# Reading a nanobody interface, swap by swap

The target is a Zn-ribbon domain-containing OB-fold protein from Halobacteria.

Target sequence: MRSKPRDDGYDDLLDAAEAGEAYYLACENGHGSLPPRRSCPHCGSPELSEEPLPESGTVETYTTTQIAAPSFSAKTPYMTAVADFGPVRVTGIVRADPEEISVGMRVGLAVGRNTMTGNRMLTFHPR

Starting nanobody, numbered sequentially along its chain: EVQLVESGGGVVQPGGSLRLSCVASRITVSSSRMAWYRQTPGNQRDWLATIFTSGATNYADSVKGRFTVSRDNAKNTVYLQMNSLRPEDTALYYCRDGTDGYWGQGTLVTVSS

Modelled complex:
């Protein structure tokens, strides 16, 4: 019996990324997207194929959440970024100190786990 | 049921070459993300190379420039051409259908003088 369902495409991307096989979905008209997708979100084409995701992307935007809550954990601030990997933009959690993040920064893609929920997610690390 | 059957393993001297084959049944290799992995005793399987459904390829740094993955859609077969083999390439080599999650049984490659 398999350890968990591979049903919605996102878990497949996470598994592939952990194995070094990260990919994006290319449509016949040259648009890129991330799973889960049955058709291109840009043009509607159902003809999607997997292409290797480039090894690095460039940060286009990021949001830093400053924690002023009663929970004064000395944890690294929480950051989410959108990085341009060329054919597709990827959203993920930045694993770096806030002063190390900048627009234009190069990042690599990995898979991390939310320590509070245990859920896997895409993460970025400096390159 | 889906079957992936690797062949082409054997004993080869350092610096030599081997071509591994993976014949698939009940799937179409051009419609799946097909990959090669290898495993040494006591270790996890290491990813080596992938040929994506588009035909594009990607490689682990340890084999880049020495190994080439390819496919022949008419024969429903994926290949791994291994050149400039080293003793550390000695392992059990597996074909994987990453899209559907299937593994082959493996073929042994031994690189020794």
């Amino acid at each position: 019996m398999r350890s968990k369902p591979r049903d919605d495409g996102y878990d497949d991307l996470l598994d592939a990324a952990e194995a070094g096989e990260a990919y994006y979905l290319a449509c016949e008209n040259g648009h890129g997207s991330l799973p889960p997708r049955r058709s291109c979100p840009h043009c509607g084409s159902p003809e999607l194929s997997e292409e290797p995701l480039p090894e690095s992307g460039t940060v286009e935007t990021y949001t830093t959440t400053q924690i002023a809550a009663p929970s004064f954990s000395a944890k690294t601030p929480y950051m989410t970024a959108v990085a341009d990997f060329g054919p597709v933009r990827v959203t993920g959690i930045v694993r770096a100190d806030p002063e190390e993040i900048s627009v234009g920064m190069r990042v690599g893609l990995a898979v991390g786990r939310n320590t509070m929920t245990g859920n896997r997610m895409l993460t970025f690390h400096p390159r | 049921e889906v079957q992936l059957v690797e062949s082409g393993g054997g004993v080869v001297q350092p610096g030599g070459s081997l071509r591994l084959s993976c014949v698939a049944s009940r799937i179409t290799v051009s419609s799946s993300r097909m990959a090669w992995y290898r495993q040494t005793p006591g270790n996890q399987r290491d990813w080596l190379a992938t040929i994506f459904t588009s035909g594009a390829t990607n490689y682990a740094d340890s084999v880049k420039g020495r190994f080439t993955v390819s496919r022949d859609n008419a024969k429903n077969t994926v290949y791994l051409q291994m050149n400039s083999l080293r003793p550390e390439d000695t392992a059990l080599y597996y074909c994987r259908d990453g899209t559907d999650g299937y593994w082959g049984q493996g073929t042994l490659v031994t690189v020794s003088s």

All structures and binding outcomes here are computed rather than measured.

## Variant 1

How do isoleucine in place of the binder's Thr57 and serine in place of Gly98 rate for binding?

Prediction: Beneficial, most likely.

In CDR3, Gly98 only grazes target Asp12, whereas serine adds a hydroxyl and hydrogen-bonds to target Glu21. In CDR2, position 57 loses a faint contact with target Pro52, which binder Asn58 now meets. The new bond may help, though neither swap is tested alone. Both enter the baseline, the best design so far.

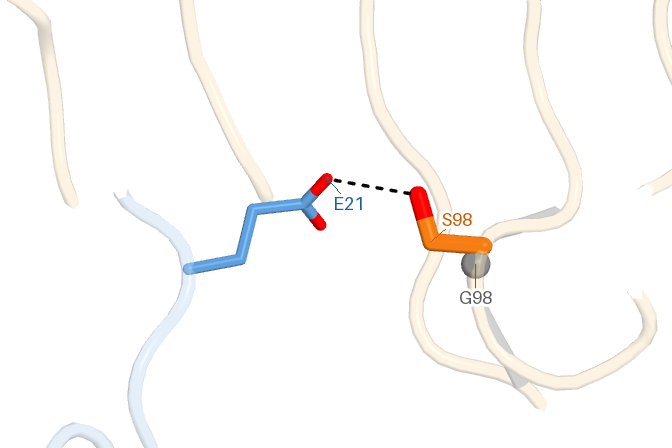
Serine (orange) in place of Gly98 (gray), with target Glu21 (blue). Dashes in these pictures mark polar contacts in a single prediction; some don't hold up in repeat predictions, and the text doesn't count them.

## Variant 2

Does binding rise with arginine in place of Ser98 and serine in place of Asp100?

Prediction: No, it falls sharply.

These CDR3 swaps remove the serine that bonds to target Glu21 and the aspartate that forms a salt bridge with target Arg2. The variant cannot be placed reliably on the target, so its new contacts are unknown. The baseline stays.

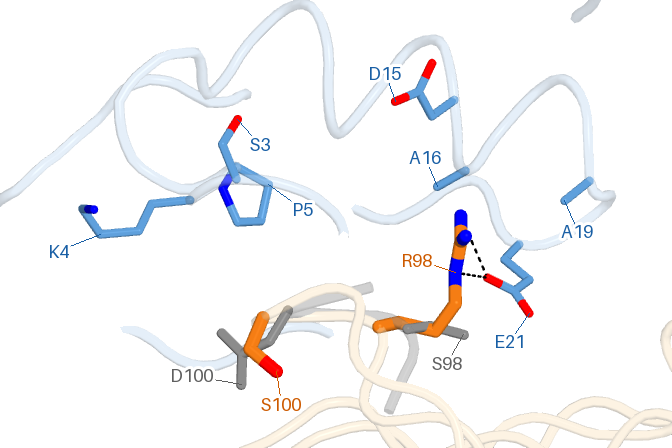
Arginine in place of Ser98 and serine in place of Asp100, with target Lys4, Asp15 and Glu21.

## Variant 3

Do isoleucine in place of Ser31 and aspartate in place of Thr99 reduce binding?

Prediction: Yes, they reduce it greatly.

Position 31 in CDR1 makes no lasting contact before or after. In CDR3, Thr99 rests against target Arg2, but the variant docks differently, with Asp99 just brushing target Thr76 and Arg95. The contacts do not explain the move, and both swaps are dropped.

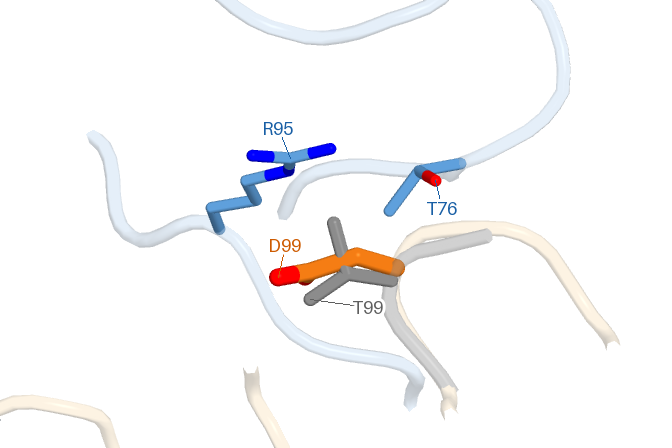
Aspartate in place of Thr99, with target Thr76 and Arg95, the old binder laid onto the new pose.

## Variant 4

Is a variant with valine in place of Ser31, tyrosine in place of both Thr50 and Ala56, and histidine in place of Phe52 a downgrade?

Prediction: Yes, a large downgrade.

In the baseline's CDR2, Thr50 hydrogen-bonds to target Glu21, Ala56 meets target Pro52, and Phe52 lies across target Glu21, Tyr23, Glu50, Glu51 and Pro52. Bulky tyrosines and a more polar ring may spoil this fit, but no dependable complex emerges to show how. Nothing is kept.

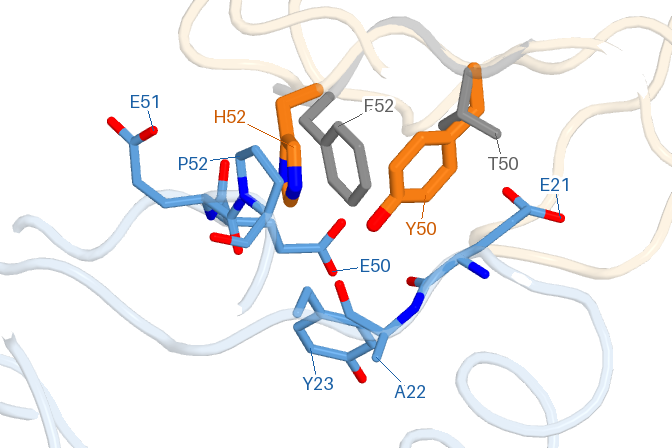
Histidine in place of Phe52 and tyrosine in place of Thr50, overlaid on the earlier pose, with target Glu21, Tyr23 and Pro52.

## Variant 5

How does serine in place of Ala56 rate for binding?

Prediction: Neutral, most likely.

This CDR2 serine stays against target Pro52 and adds a hydrogen bond to target Glu51, while binder Arg33 gains a salt bridge to target Asp12. However, the binder's Tyr37 and Trp47 lose contacts with target Glu21. Gains and losses may cancel, and the baseline keeps alanine.

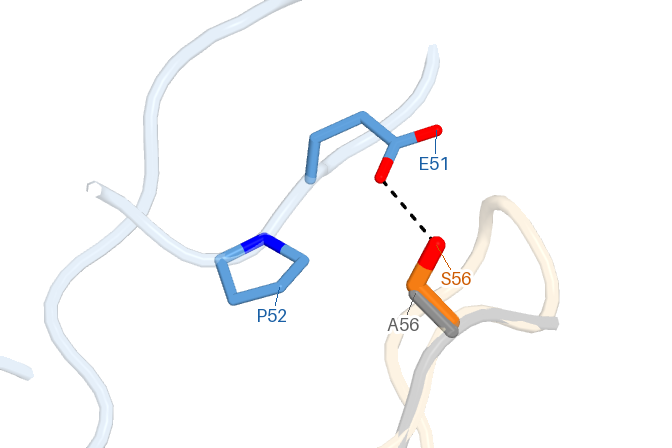
Serine in place of Ala56, with target Glu51 and Pro52.

## Variant 6

Does binding rise with glutamine in place of Arg33 and leucine in place of Phe52?

Prediction: No, it falls steeply.

Arg33 in CDR1 forms salt bridges with target Glu21 and Glu50 and, like Phe52, leans on target Tyr23. Glutamine lacks the charge and leucine the flat ring. Either loss could explain why no convincing binding mode appears. The baseline stands.

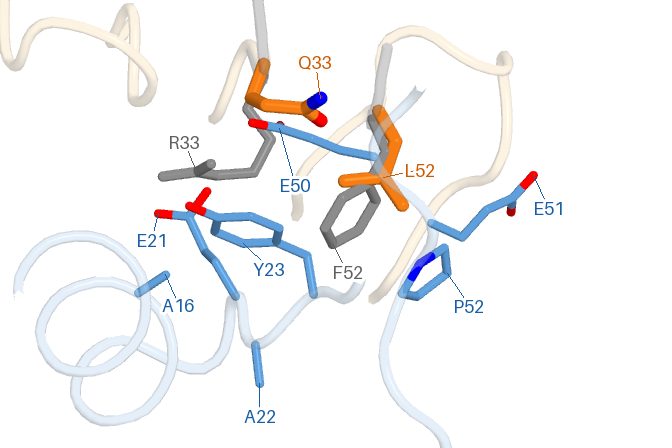
Glutamine in place of Arg33 and leucine in place of Phe52, overlaid on the earlier pose, with target Glu21, Tyr23 and Glu50.

## Variant 7

Does lysine in place of Asn58 reduce binding?

Prediction: No, it increases it.

Asn58 in CDR2 sits against target Pro52. The longer, positive lysine instead forms a salt bridge with target Glu55 and hydrogen-bonds to the backbone of target Gly20, which probably explains the gain. Meanwhile, binder Arg33 shifts a salt bridge from target Glu21 to Asp12. Lys58 joins the baseline.

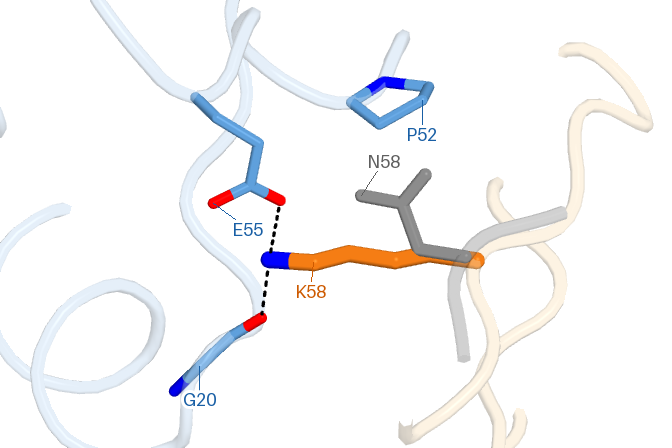
Lysine in place of Asn58, with target Gly20, Pro52 and Glu55.

## Variant 8

Is it a downgrade to put serine in place of both Ala56 and Thr99, tryptophan in place of Asp100, and isoleucine in place of Tyr102?

Prediction: No, an upgrade.

In CDR3, Asp100's salt bridge with target Arg2 gives way to a broad ring lying along target Arg2, Ser3, Lys4 and Pro5. Position 99 leaves target Arg2 for glancing contacts, and position 102 still has no steady partner. Binder Ser56 bonds to target Glu51, and binder Ser31 gains a backbone hydrogen bond with target Lys4. Tryptophan's packing plausibly contributes, but its effect is not isolated. All four swaps carry forward.

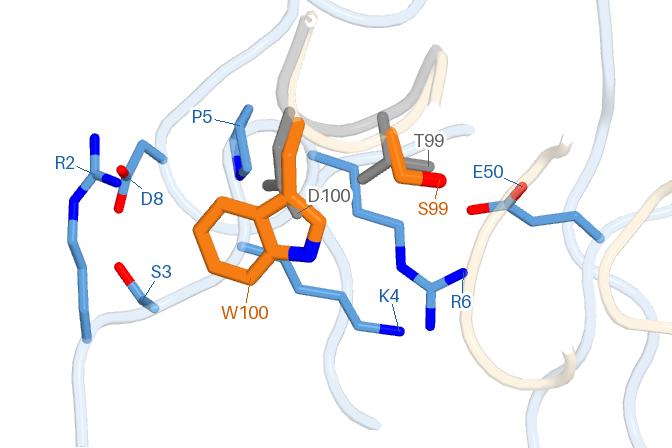
Tryptophan in place of Asp100 and serine in place of Thr99, with target Arg2, Ser3, Lys4 and Pro5.

## Variant 9

How would you rate tyrosine in place of Arg33, arginine in place of Ser98, threonine in place of Ser99 and glutamate in place of Trp100?

Prediction: Very harmful, most likely.

The binder gives up the charge that pairs with target Asp12 and Glu50, the serine that bonds to target Glu21, and the ring covering the target's N-terminal stretch. Without a trustworthy complex, the blame cannot be divided. The baseline is unchanged.

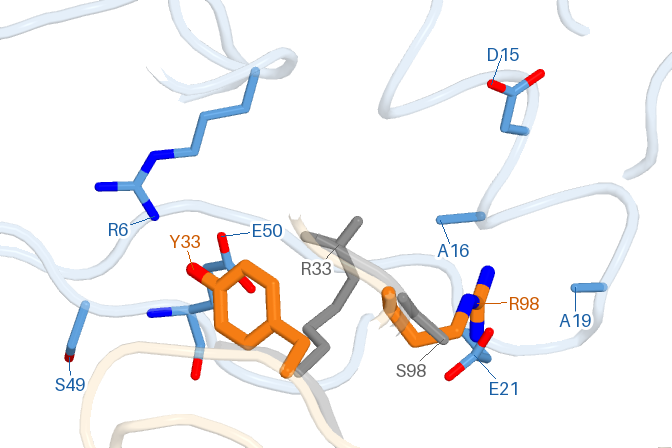
Tyrosine in place of Arg33 and arginine in place of Ser98, overlaid on the earlier pose, with target Glu21 and Glu50.

## Variant 10

Does binding rise with alanine in place of Ser56 and aspartate in place of Ser99?

Prediction: No, it falls a long way.

Ala56 loses the bond to target Glu51. Where Ser99 makes only light contact, Asp99 pairs with target Lys4 but brings negative charge near target Glu50. Binder Lys58 also loses its salt bridge. Since alanine and serine fare alike in variant 5, repulsion at position 99 is the likelier cause. Neither swap stays.

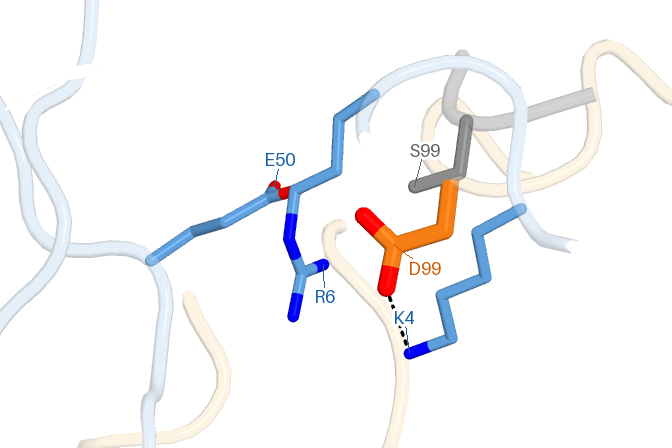
Aspartate in place of Ser99, with target Lys4, Arg6 and Glu50.

## Variant 11

Do arginine in place of Thr50 and valine in place of Ser54 reduce binding?

Prediction: Yes, they reduce it severely.

Both small CDR2 residues make hydrogen bonds, Thr50 to target Glu21 and Ser54 to target Glu50 and Glu51. Arginine suits the local charge but may be too long, and valine has no hydroxyl. The variant finds no clear placement and is set aside.

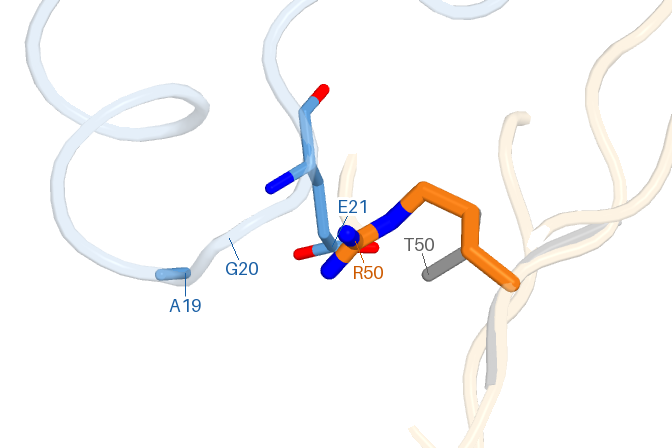
Arginine in place of Thr50, overlaid on the earlier pose, with target Ala19, Gly20 and Glu21.

## Variant 12

Should phenylalanine in place of Ser31 with lysine in place of Arg33 count as a downgrade?

Prediction: Yes, a major downgrade.

Lysine keeps the charge but lacks the flat, branched group with which Arg33 engages target Asp12 and Glu50. Phenylalanine adds bulk where Ser31 makes its backbone bond with target Lys4. Either CDR1 swap could be responsible, as the resulting complex is too uncertain to read. Both are discarded.

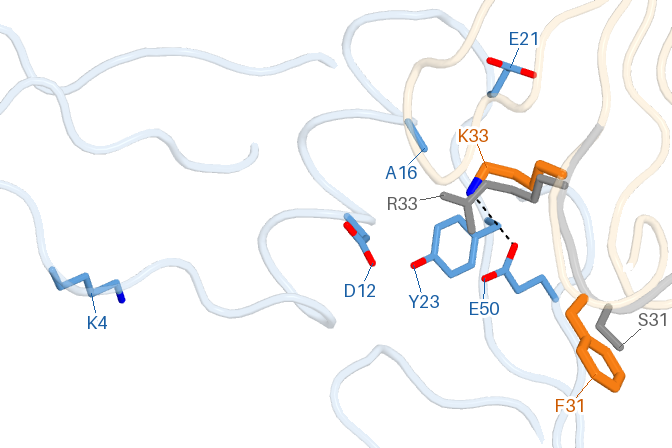
Lysine in place of Arg33 and phenylalanine in place of Ser31, with target Lys4, Asp12 and Glu50.

## Variant 13

How does methionine in place of Ala35 rate for binding?

Prediction: Strongly harmful, most likely.

Ala35 in CDR1 scarcely reaches target Glu21, whereas methionine presses against it. That glutamate gains a hydrogen bond from binder Trp47 but loses the one from Ser98. The binder's Ser31 and Trp100 also lose contacts with target Lys4 and Arg2, respectively. The extra bulk seems to unsettle its neighbors, so alanine stays.

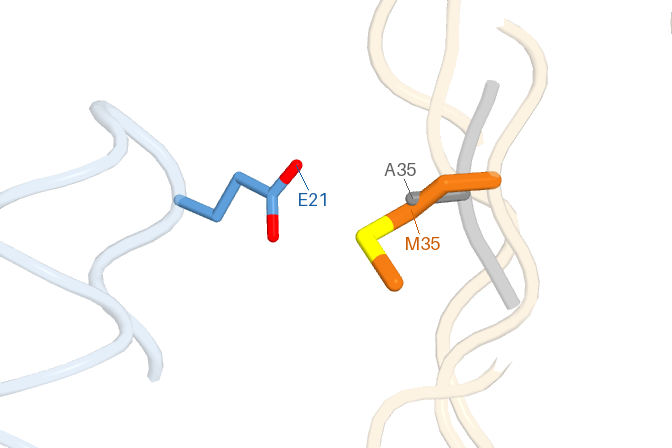
Methionine in place of Ala35, with target Glu21.

## Variant 14

Does binding rise with valine in place of Ser54 alone?

Prediction: No, it falls sharply.

Valine still touches target Glu51, but serine's hydrogen bonds to that residue and to the backbone of target Glu50 disappear. Binder Ser56 loses its bond too. A small hydroxyl side chain apparently holds this part of CDR2 against the target's strand. The swap is rejected, and could by itself account for variant 11.

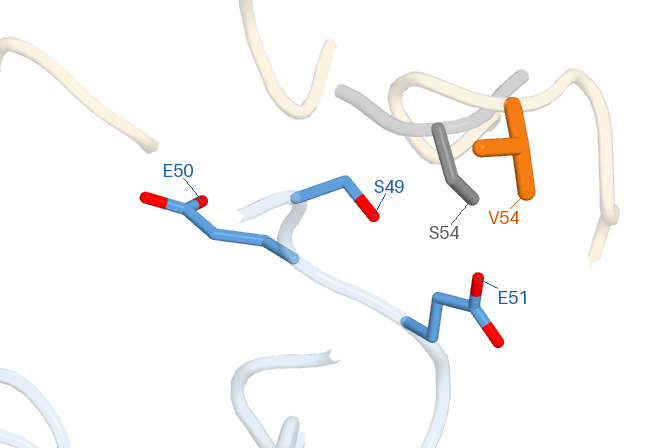
Valine in place of Ser54, with target Ser49, Glu50 and Glu51.

## Variant 15

Do tyrosine in place of Phe52 and alanine in place of Ser99 reduce binding?

Prediction: Yes, they reduce it.

Tyrosine keeps phenylalanine's packing and adds a hydrogen bond to the backbone of target Glu21, while Ala99 retains only a light touch on target Pro5. Elsewhere, the binder's Ser31 and Ser98 lose their hydrogen bonds, which may outweigh the new one. The baseline holds.

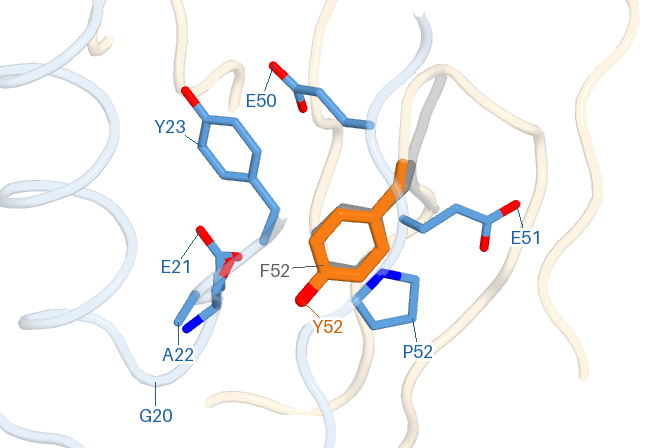
Tyrosine in place of Phe52, with target Glu21, Tyr23 and Pro52.

## Variant 16

Is glycine in place of Phe52 with aspartate in place of Thr53 a downgrade?

Prediction: Yes, a steep downgrade.

Glycine removes the ring at the heart of CDR2's packing. Thr53 bonds to the backbone of target Glu50, so aspartate would probably set one acid beside another. No reliable arrangement is found, and neither swap is kept.

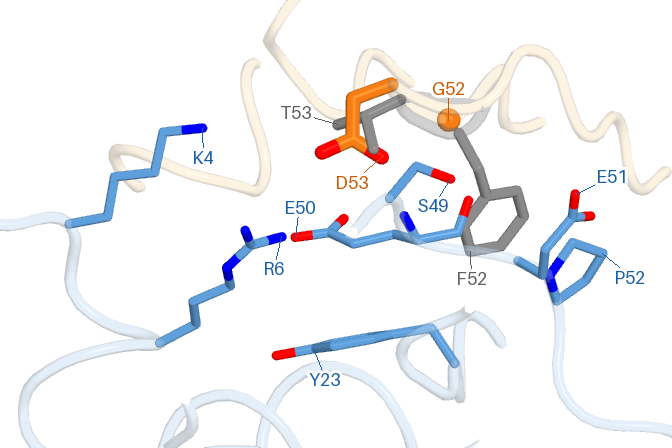
Glycine in place of Phe52 and aspartate in place of Thr53, overlaid on the earlier pose, with target Tyr23 and Glu50.

## Variant 17

How would you rate asparagine in place of Arg33, glutamate in place of Phe52, leucine in place of Thr53 and arginine in place of Ser56?

Prediction: Very harmful, most likely.

All four original residues contact target Glu50 or Glu51. Losing Arg33's charge and turning Phe52 into an acid probably suits that negative surface poorly, despite the new arginine. The binding mode is unresolved, and the baseline remains.

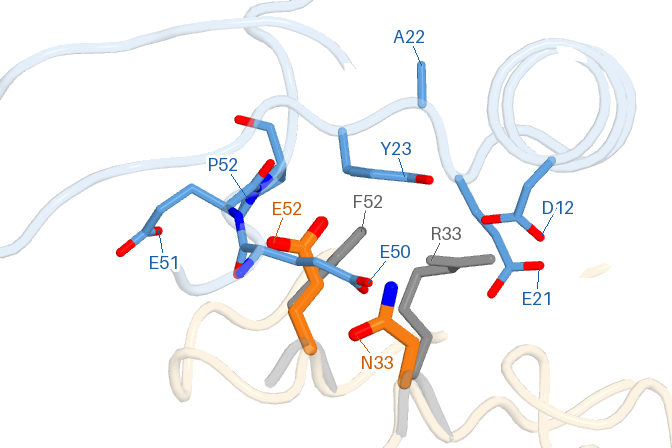
Asparagine in place of Arg33 and glutamate in place of Phe52, overlaid on the earlier pose, with target Glu21, Glu50 and Glu51.

## Variant 18

Does binding rise with lysine in place of Arg33 and alanine in place of Ser56?

Prediction: No, it falls heavily.

Alanine cannot make serine's bond to target Glu51, but that difference matters little in variant 5. Suspicion therefore falls on lysine, which may not span target Asp12 and Glu50 as arginine does. No credible complex is available to check this, and both swaps are dropped.

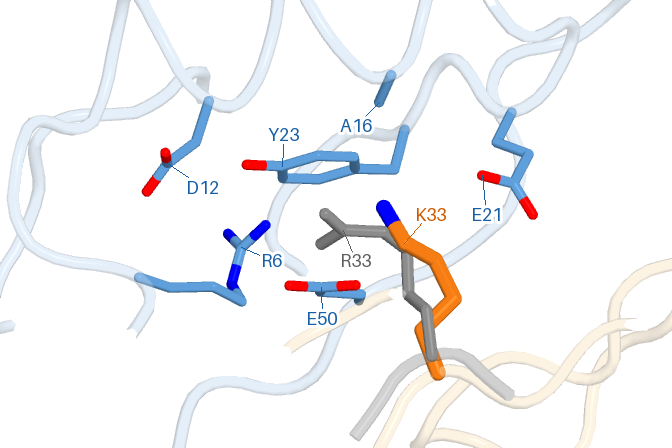
Lysine in place of Arg33, with target Asp12, Tyr23 and Glu50.

## The resulting design

Variant 8 is the best overall, with a confidently modelled interface and far better predicted binding than the start. Its new residues are Ser56, Ile57, Lys58, Ser98, Ser99, Trp100 and Ile102.

Final sequence: EVQLVESGGGVVQPGGSLRLSCVASRITVSSSRMAWYRQTPGNQRDWLATIFTSGSIKYADSVKGRFTVSRDNAKNTVYLQMNSLRPEDTALYYCRDSSWGIWGQGTLVTVSS

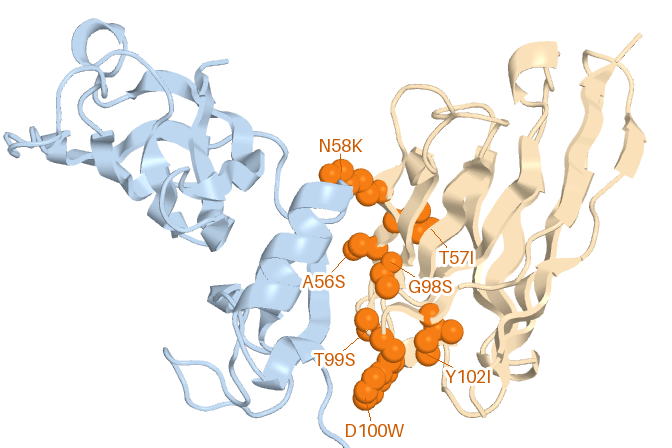
The final complex, with the target pale blue, the binder pale orange and side chains that differ from the start as orange spheres.

## What this target wants

The predictions favor well-placed positive charge against this largely acidic site. Binder Arg33 pairs with target Asp12 and Glu50, Lys58 with target Glu55, and the unaltered Arg96 with target Glu21. They also favor aromatic packing, with binder Phe52 against target Tyr23 and its neighbors, and Trp100 along target Arg2 to Pro5. Positions 33, 52 and 100 are never swapped alone, so their individual importance is inferred.

Around these, the favored binder uses small hydroxyl residues: Thr50 and Ser98 bond to target Glu21, while Thr53, Ser54 and Ser56 bond to the target's strand at Glu50 and Glu51.

The predictions argue most directly against valine at binder position 54 and methionine's bulk at 35. Combined swaps also count against aspartate at 53 or 99, arginine at 98, and replacing Arg33 or Phe52, even with close relatives.